Student: Which surface does this minibinder cover on its target, small, acid-soluble spore protein I from Thermoactinomycetaceae?

The target: MNFNVRGAVIHNIQNLNNQDLQNLVQDSIQQGEEKLLPGLGVIFEVIWKNSPPQEQTHMIQTLQQSLSKVSTPSPLPKI

The starting binder: HITIERERDGDTVHLTVYDGDDVYYADVKFKGKKATIYVYDENGNAIVAFLVYLGDDETEEDVIPKAIFFLIKFQ

The predicted pose of the binder on its target:
Amino acid sequence: MNFNVRGAVIHNIQNLNNQDLQNLVQDSIQQGEEKLLPGLGVIFEVIWKNSPPQEQTHMIQTLQQSLSKVSTPSPLPKI
Amino acid sequence: HITIERERDGDTVHLTVYDGDDVYYADVKFKGKKATIYVYDENGNAIVAFLVYLGDDETEEDVIPKAIFFLIKFQ
């Protein structure tokens, strides 16, 4: 089965106004269903492909900071 | 020569769409002015879902044609 997920997602969103786009993204996240994730993936792809390099870098920095909360070494200053 | 079968089950409408020799499946789950359209493959696995908002003058019956369009258009 070769369902055109990119085409369907873009068709679903391409005429939404700014507020409805915000609501759709928020609701897709808040609803928490895995089958809504391909839609968020296509949305991110559109944003990424149409963002300048500085914004792309910022998006990755935000992602990395959110994921990378591994404890830092804390040299034991009081031993 | 499209044939539509539909069955209501609580908040969900089950759709079967026959297009010649092809058969497509979707579910539409309603919650207030929001609907979720689930598209299934031939093995019954959900491939993707879409959120659709009902406008102020829309009812559930306005969403069903949208679901059918997704099933047919994006094969």
């Amino acid at each position: 089965m070769n369902f055109n997920v990119r085409g369907a997602v873009i068709h679903n969103i391409q005429n939404l106004n700014n507020q409805d786009l915000q609501n759709l993204v928020q609701d897709s996240i808040q609803q928490g269903e895995e089958k809504l994730l391909p839609g968020l993936g296509v949305i991110f792809e559109v944003i990424w492909k149409n963002s300048p390099p500085q914004e792309q870098t910022h998006m990755i920095q935000t992602l990395q900071q959110s994921l990378s909360k591994v404890s830092t070494p804390s040299p034991l200053p009081k031993i | 020569h499209i044939t539509i079968e539909r069955e209501r089950d609580g908040d969900t409408v089950h759709l079967t769409v026959y297009d010649g020799d092809d058969v497509y499946y979707a579910d539409v789950k309603f919650k207030g002015k929001k609907a979720t359209i689930y598209v299934y493959d031939e093995n019954g696995n959900a491939i993707v879902a879409f959120l659709v908002y009902l406008g102020d003058d829309e009812t559930e019956e306005d969403v069903i044609p949208k679901a059918i369009f997704f099933l047919i258009k994006f094969q």

Tutor: It covers the target's N-terminal residues, including M1 and F3, a helical face from V5 to N12, and a stretch from N23 to P38 that mixes leucines with polar and charged groups. The binder meets these mainly with its fourth and fifth strands and its helix. Every structure here is modelled, and every binding effect is predicted rather than measured.

Student: Call the best design so far the reference. Binder L51 lies against target D27, S28 and L36, and its backbone hydrogen-bonds to N12. Does the L51E variant still hold on as well as before?

Tutor: No, it is predicted to hold on less well. Glutamate gains a hydrogen bond to target S28 but brings its negative charge close to D27. Repulsion probably outweighs the gain, and hydrogen bonds to target N23, Q31 and K35 are lost elsewhere.

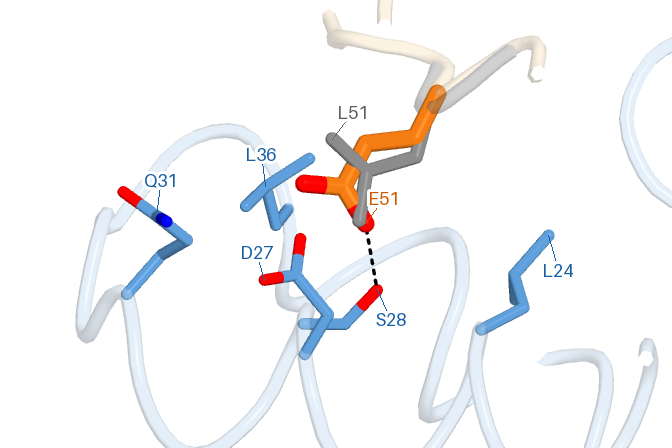
L51E beside target D27, S28 and L36, with the old side chain gray, the new one orange and target residues blue. Throughout, dashed lines are the polar contacts of just the one model drawn; only those that persist from model to model count as bonds in the text.

Student: Binder A49 pairs backbone to backbone with target K35 and touches L36. Is A49Y worse at binding than the reference?

Tutor: Yes, it is predicted to be far worse. Tyrosine keeps the pairing and reaches target E33, but binder K34 and T36 lose their hydrogen bonds to target Q31, as binder Y38 does to target E33. The ring seems to crowd the neighboring strand.

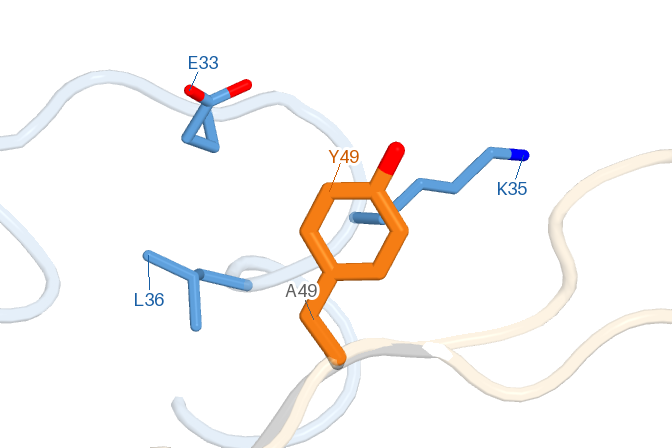
A49Y beside target E33, K35 and L36.

Student: Binder F50 rests on target F3, A8 and V9. Would you rate F50W positive, negative or null for affinity?

Tutor: Negative, by prediction. Tryptophan trades target V9 for N12, and binder A49 loses contact with target L36. The larger ring may fit this hydrophobic patch less snugly.

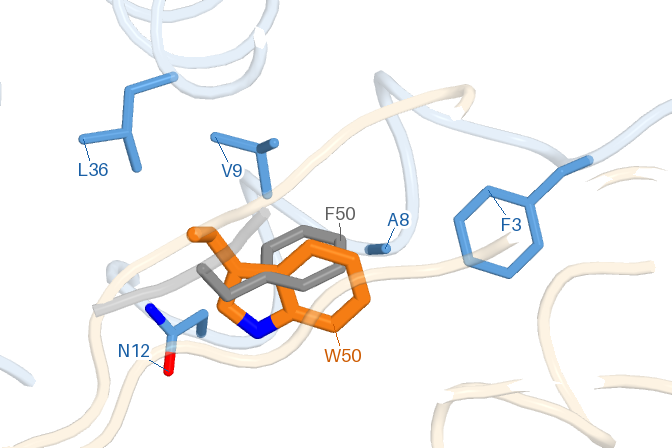
F50W among target F3, A8, V9 and N12.

Student: Y38V/I47Q/L51A/Y53E replaces residues touching target E33, M1, L36 and D27, respectively. Does this variant hold on as well?

Tutor: No, it is expected to hold on far less well, and it cannot be placed reliably on the target. Reduced nonpolar surface and an acid near target D27 are plausible causes, but no mutation can be singled out.

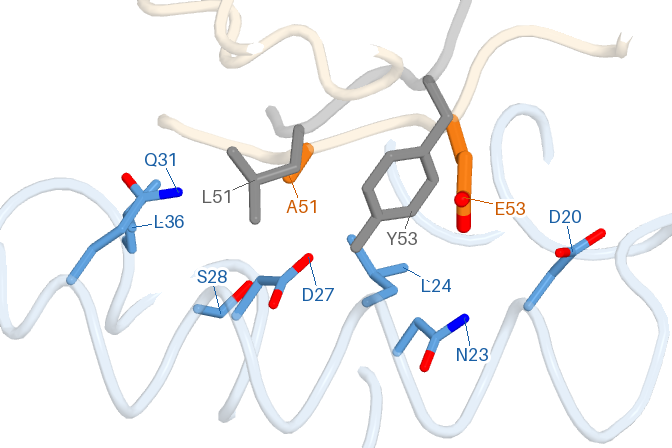
L51A and Y53E with target N23, L24, D27 and L36.

Student: In A46Y/V48F/A49S/Y53K, the old alanines touch target K35, the valine F3, V5 and P38, and the tyrosine N23, L24 and D27. Is this variant worse at binding?

Tutor: Yes, far worse in the prediction. Phenylalanine might overfill the valine's space, but without a trustworthy bound structure that is a guess.

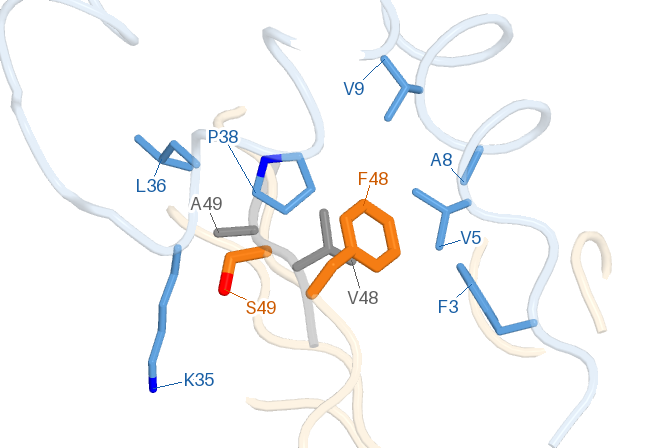
V48F and A49S with target F3, V5, K35, L36 and P38.

Student: Binder K34 hydrogen-bonds to target Q31, binder A46 meets target K35, and binder F50 and F74 share target F3 and A8. How do you rate K34T/A46E/F50Y/F74Y?

Tutor: Strongly negative for predicted affinity, with no dependable binding arrangement. Burying tyrosine hydroxyls against a nonpolar patch could be costly, though the other mutations may contribute.

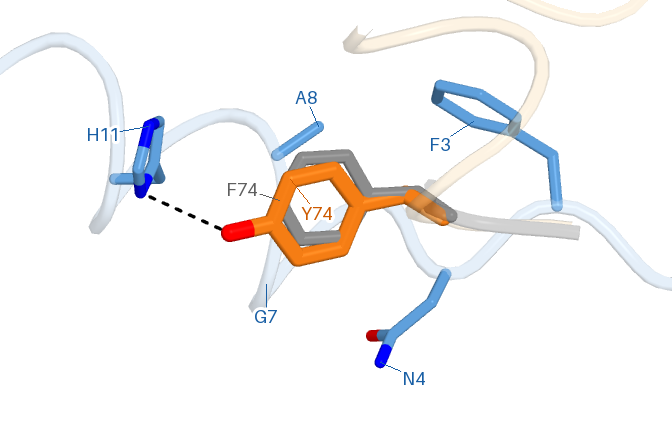
F74Y beside target F3, N4, G7, A8 and H11.

Student: So the start remains the reference. Its Y38, on the fourth strand, touches target E33 and hydrogen-bonds to it. Does Y38F hold on as well?

Tutor: Yes, and it is predicted to do even better, so Y38F is carried forward. The ring now lies against target E33 and K35, although the hydroxyl's bond is gone, as is the one from binder K34 to target Q31. A plain ring may better suit the carbon stems of those charged side chains.

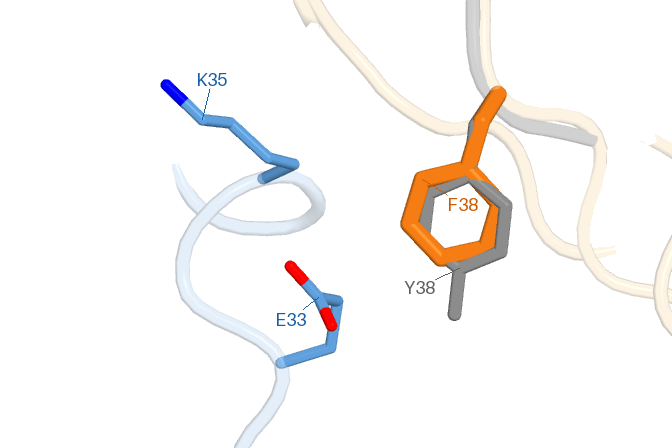
Y38F beside target E33 and K35.

Student: On the binder's helix, F74 covers target F3, N4, G7, A8 and H11. Is F74M worse than this new reference?

Tutor: Yes, its computed binding is worse. Methionine keeps a backbone hydrogen bond to target N4 and most of the packing, except against N4. A flexible chain probably covers the surface around glycine and alanine less well than a flat ring.

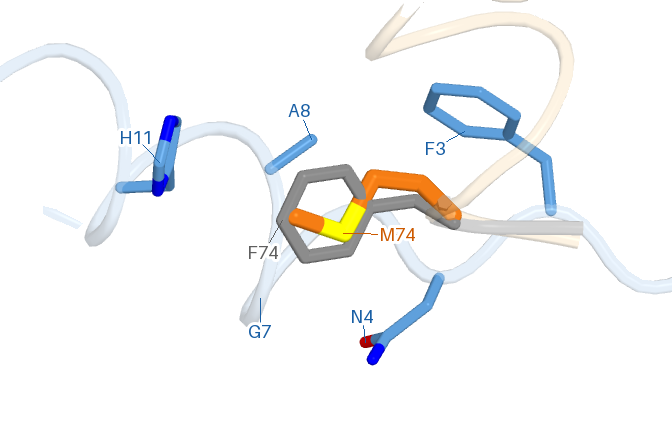
F74M beside target F3, N4, G7, A8 and H11.

Student: In the reference, binder L51 touches target D27 and keeps its backbone bond to N12. How do you rate L51F?

Tutor: Negative for modelled affinity. Yet phenylalanine also reaches target L24, S28, Q31 and L36, and binder K34 gains a salt bridge to target D27. The contacts don't explain the decline, and they show that touching more need not help.

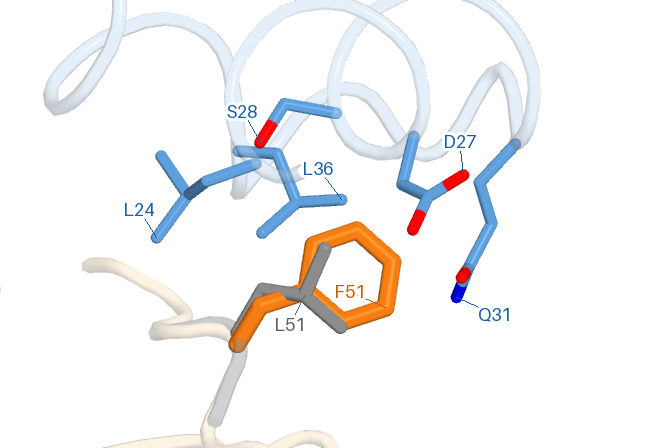
L51F among target L24, D27, S28, Q31 and L36.

Student: E7R/A46K/L51I/F70L changes that leucine too. Binder E7 has no lasting contact, A46 meets target K35, and binder F70 touches target A8, H11 and N12. Does this variant hold on as well?

Tutor: Yes, and better still in the prediction, so all four mutations join Y38F in the reference. The lysine forms a salt bridge with target E33, the isoleucine adds L24 and L36, and the new leucine keeps A8 and H11. The arginine finds no steady partner. Charge pairing and a better aliphatic fit may both help, but their shares cannot be separated.

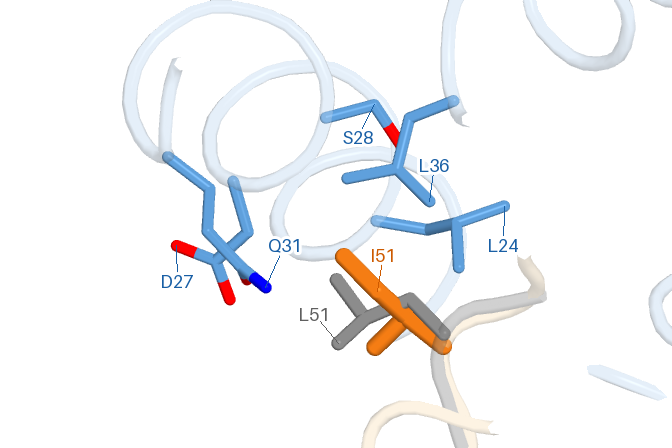
L51I among target L24, D27, S28, Q31 and L36.

Student: Binder V52, on the fifth strand, only grazes target N12. Is V52E worse at binding?

Tutor: Yes, it is expected to be worse. Glutamate grazes the same residue, so the contacts offer no explanation. Valine favors strands, and losing it might unsettle this one.

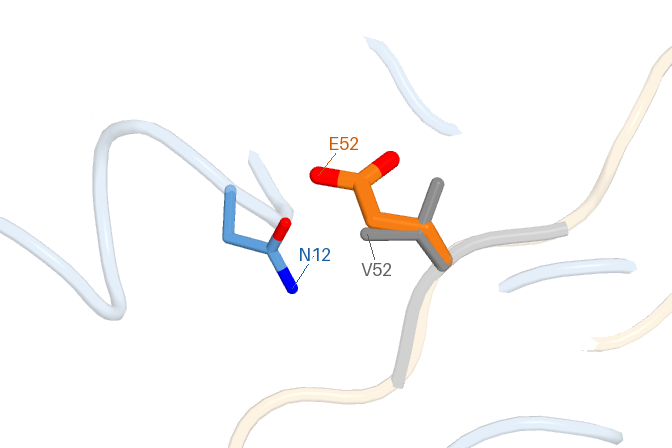
V52E near target N12.

Student: Binder F69 leans from the helix onto target H11. Is F69Y positive, negative or null?

Tutor: Null, most likely, for predicted affinity, so the reference stays. Tyrosine keeps that contact, suggesting that either ring serves.

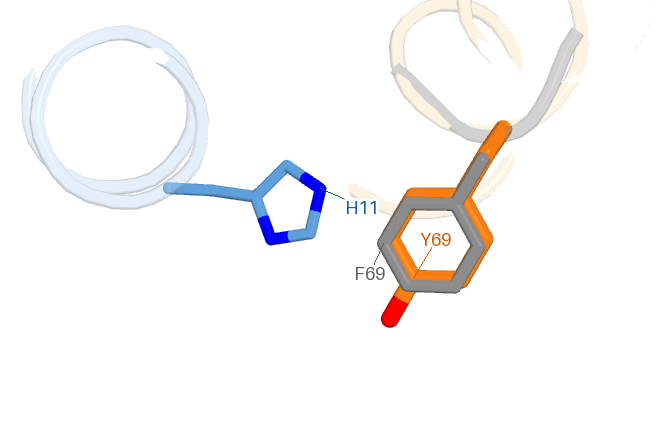
F69Y beside target H11.

Student: Binder I2, on the first strand, makes no consistent contact. Does I2V hold on as well?

Tutor: Yes, about as well in the prediction, and it is not kept. Valine doesn't engage the target either, and presumably suits the strand similarly.

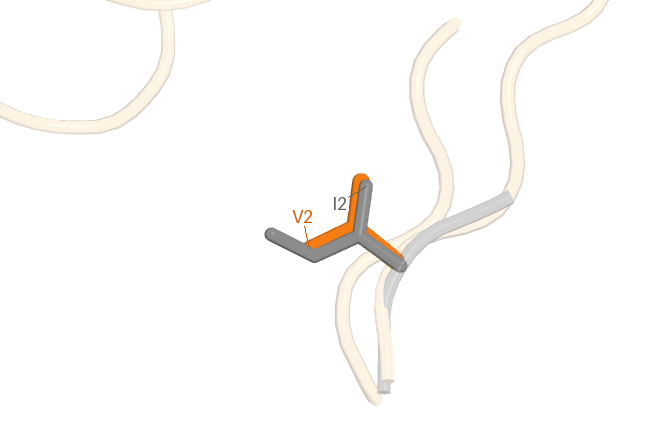
I2V, with no target residue close enough to draw.

Student: Consider V39F/F50M/L70N/Q75I. The valine touches target F3, the phenylalanine F3, A8, V9 and N12, and the leucine A8 and H11, while the glutamine brushes the target's N-terminus. Is this variant worse?

Tutor: Yes, its predicted binding is far worse. Binder F39 and I75 touch target F3, but methionine loses target F3 and V9, and asparagine exchanges packing for a hydrogen bond to N12. Thinner cover of the hydrophobic patch is a likely cause, though no mutation is isolated.

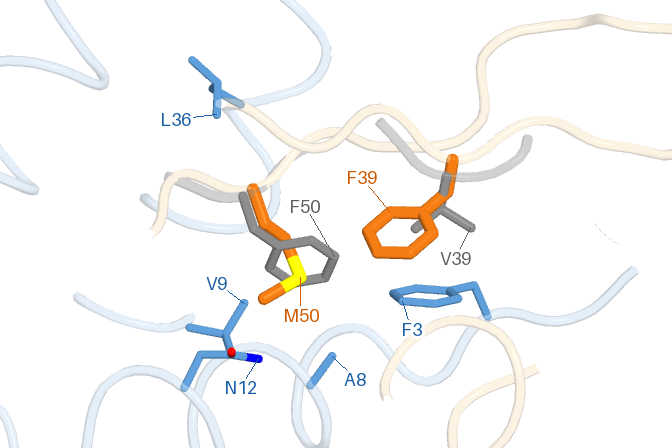
F50M and V39F with target F3, A8, V9 and N12.

Student: Binder Y40, on the fourth strand, just skims target M1. How do you rate Y40L?

Tutor: Null, as computed, and the reference is unchanged. Leucine has no steady contact, so that glancing touch probably contributes little.

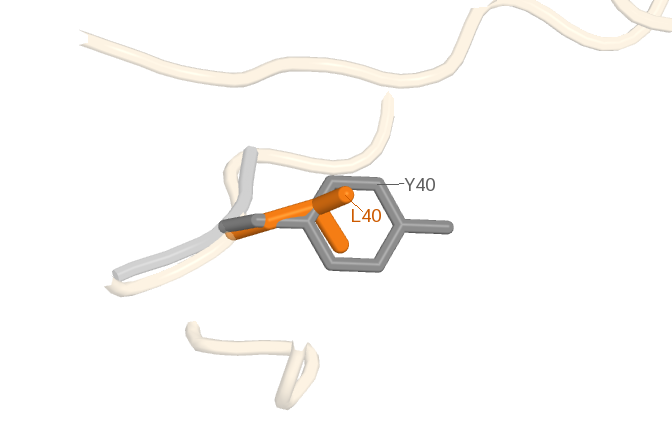
Y40L, with no target residue close enough to draw.

Student: Y40F/D41N/E42T/F74A changes three residues that skim target M1, plus the ring over target F3, G7 and A8. Does it hold on as well?

Tutor: No, it is predicted to hold on far less well. The first three positions disengage, alanine makes only glancing contacts, and binder V39 and V48 lose target F3. Binder K73 now touches target G7 and A8. The missing ring is a reasonable suspect, although the other mutations may add to the loss.

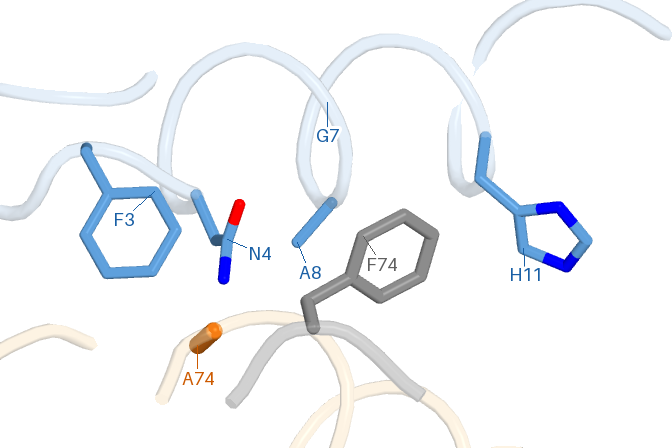
F74A beside target F3, N4, G7, A8 and H11.

Student: F74N alone replaces that same ring. Is it worse than the reference?

Tutor: Yes, modelled binding is worse. Asparagine retains only a backbone hydrogen bond with target N4, and binder F69 loses target H11. As with methionine, the result suggests that this surface prefers a broad nonpolar ring.

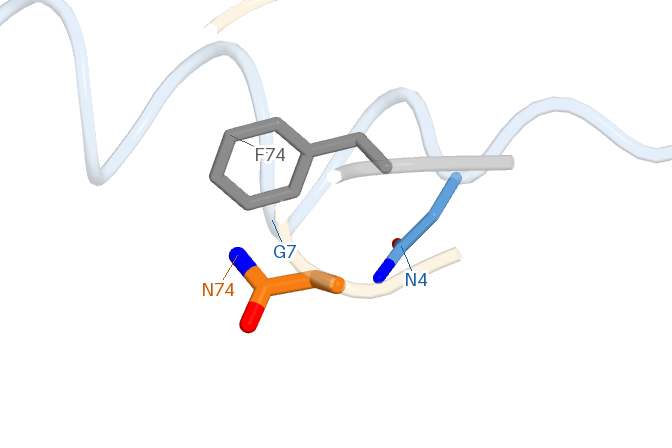
F74N near target N4 and G7, with the old binder laid onto the new pose.

Student: Binder Y53 lies against target N23 and L24, hydrogen-bonding to their backbone and to D27. How do you rate Y53L?

Tutor: Strongly negative for predicted affinity. Leucine touches only target D20, and binder K34 loses its bond to target Q31. Tyrosine probably anchors this end of the strand by combining packing with hydrogen bonds, which leucine's side chain cannot form.

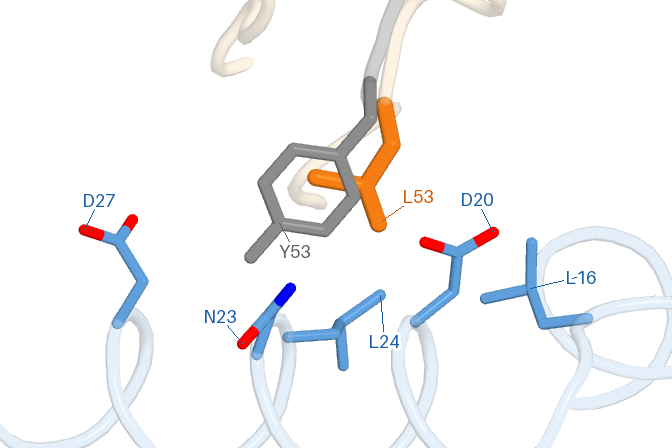
Y53L among target D20, N23, L24 and D27.

Student: Which design is best overall?

Tutor: The one carrying E7R/Y38F/A46K/L51I/F70L. It is predicted to bind far better than the start, with a confidently modelled interface.

Its sequence: HITIERRRDGDTVHLTVYDGDDVYYADVKFKGKKATIFVYDENGNKIVAFIVYLGDDETEEDVIPKAIFLLIKFQ

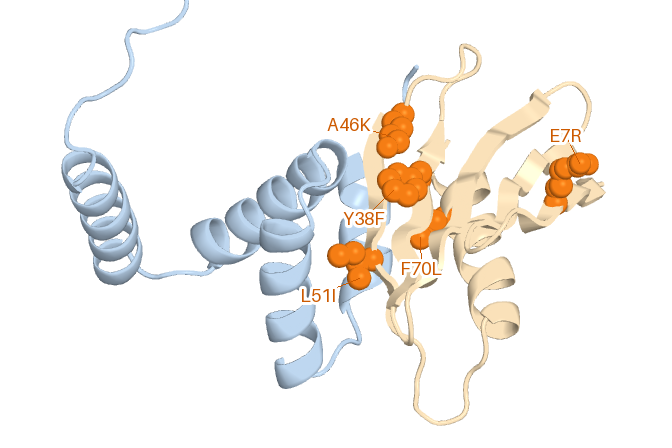
The final complex, with the target pale blue, the binder pale orange and side chains that differ from the start as orange spheres.

Student: What does this target want from a binder?

Tutor: The predictions favor nonpolar cover over target F3, G7, A8 and V9, with phenylalanine at binder positions 50 and 74, supported by V39 and V48. Along the binder's fifth strand, they favor a small A49 where the backbone pairs with target K35, an aliphatic residue at 51, and tyrosine at 53 facing target N23, L24 and D27. Near target E33, they favor phenylalanine at binder 38 and perhaps lysine at 46, whose support comes only from a combined variant.

They tolerate the mutations tried at binder 2, 40 and 69. They disfavor glutamate at 51 or 52, bulkier rings at 49, 50 or 51, and giving up the ring at 53 or 74.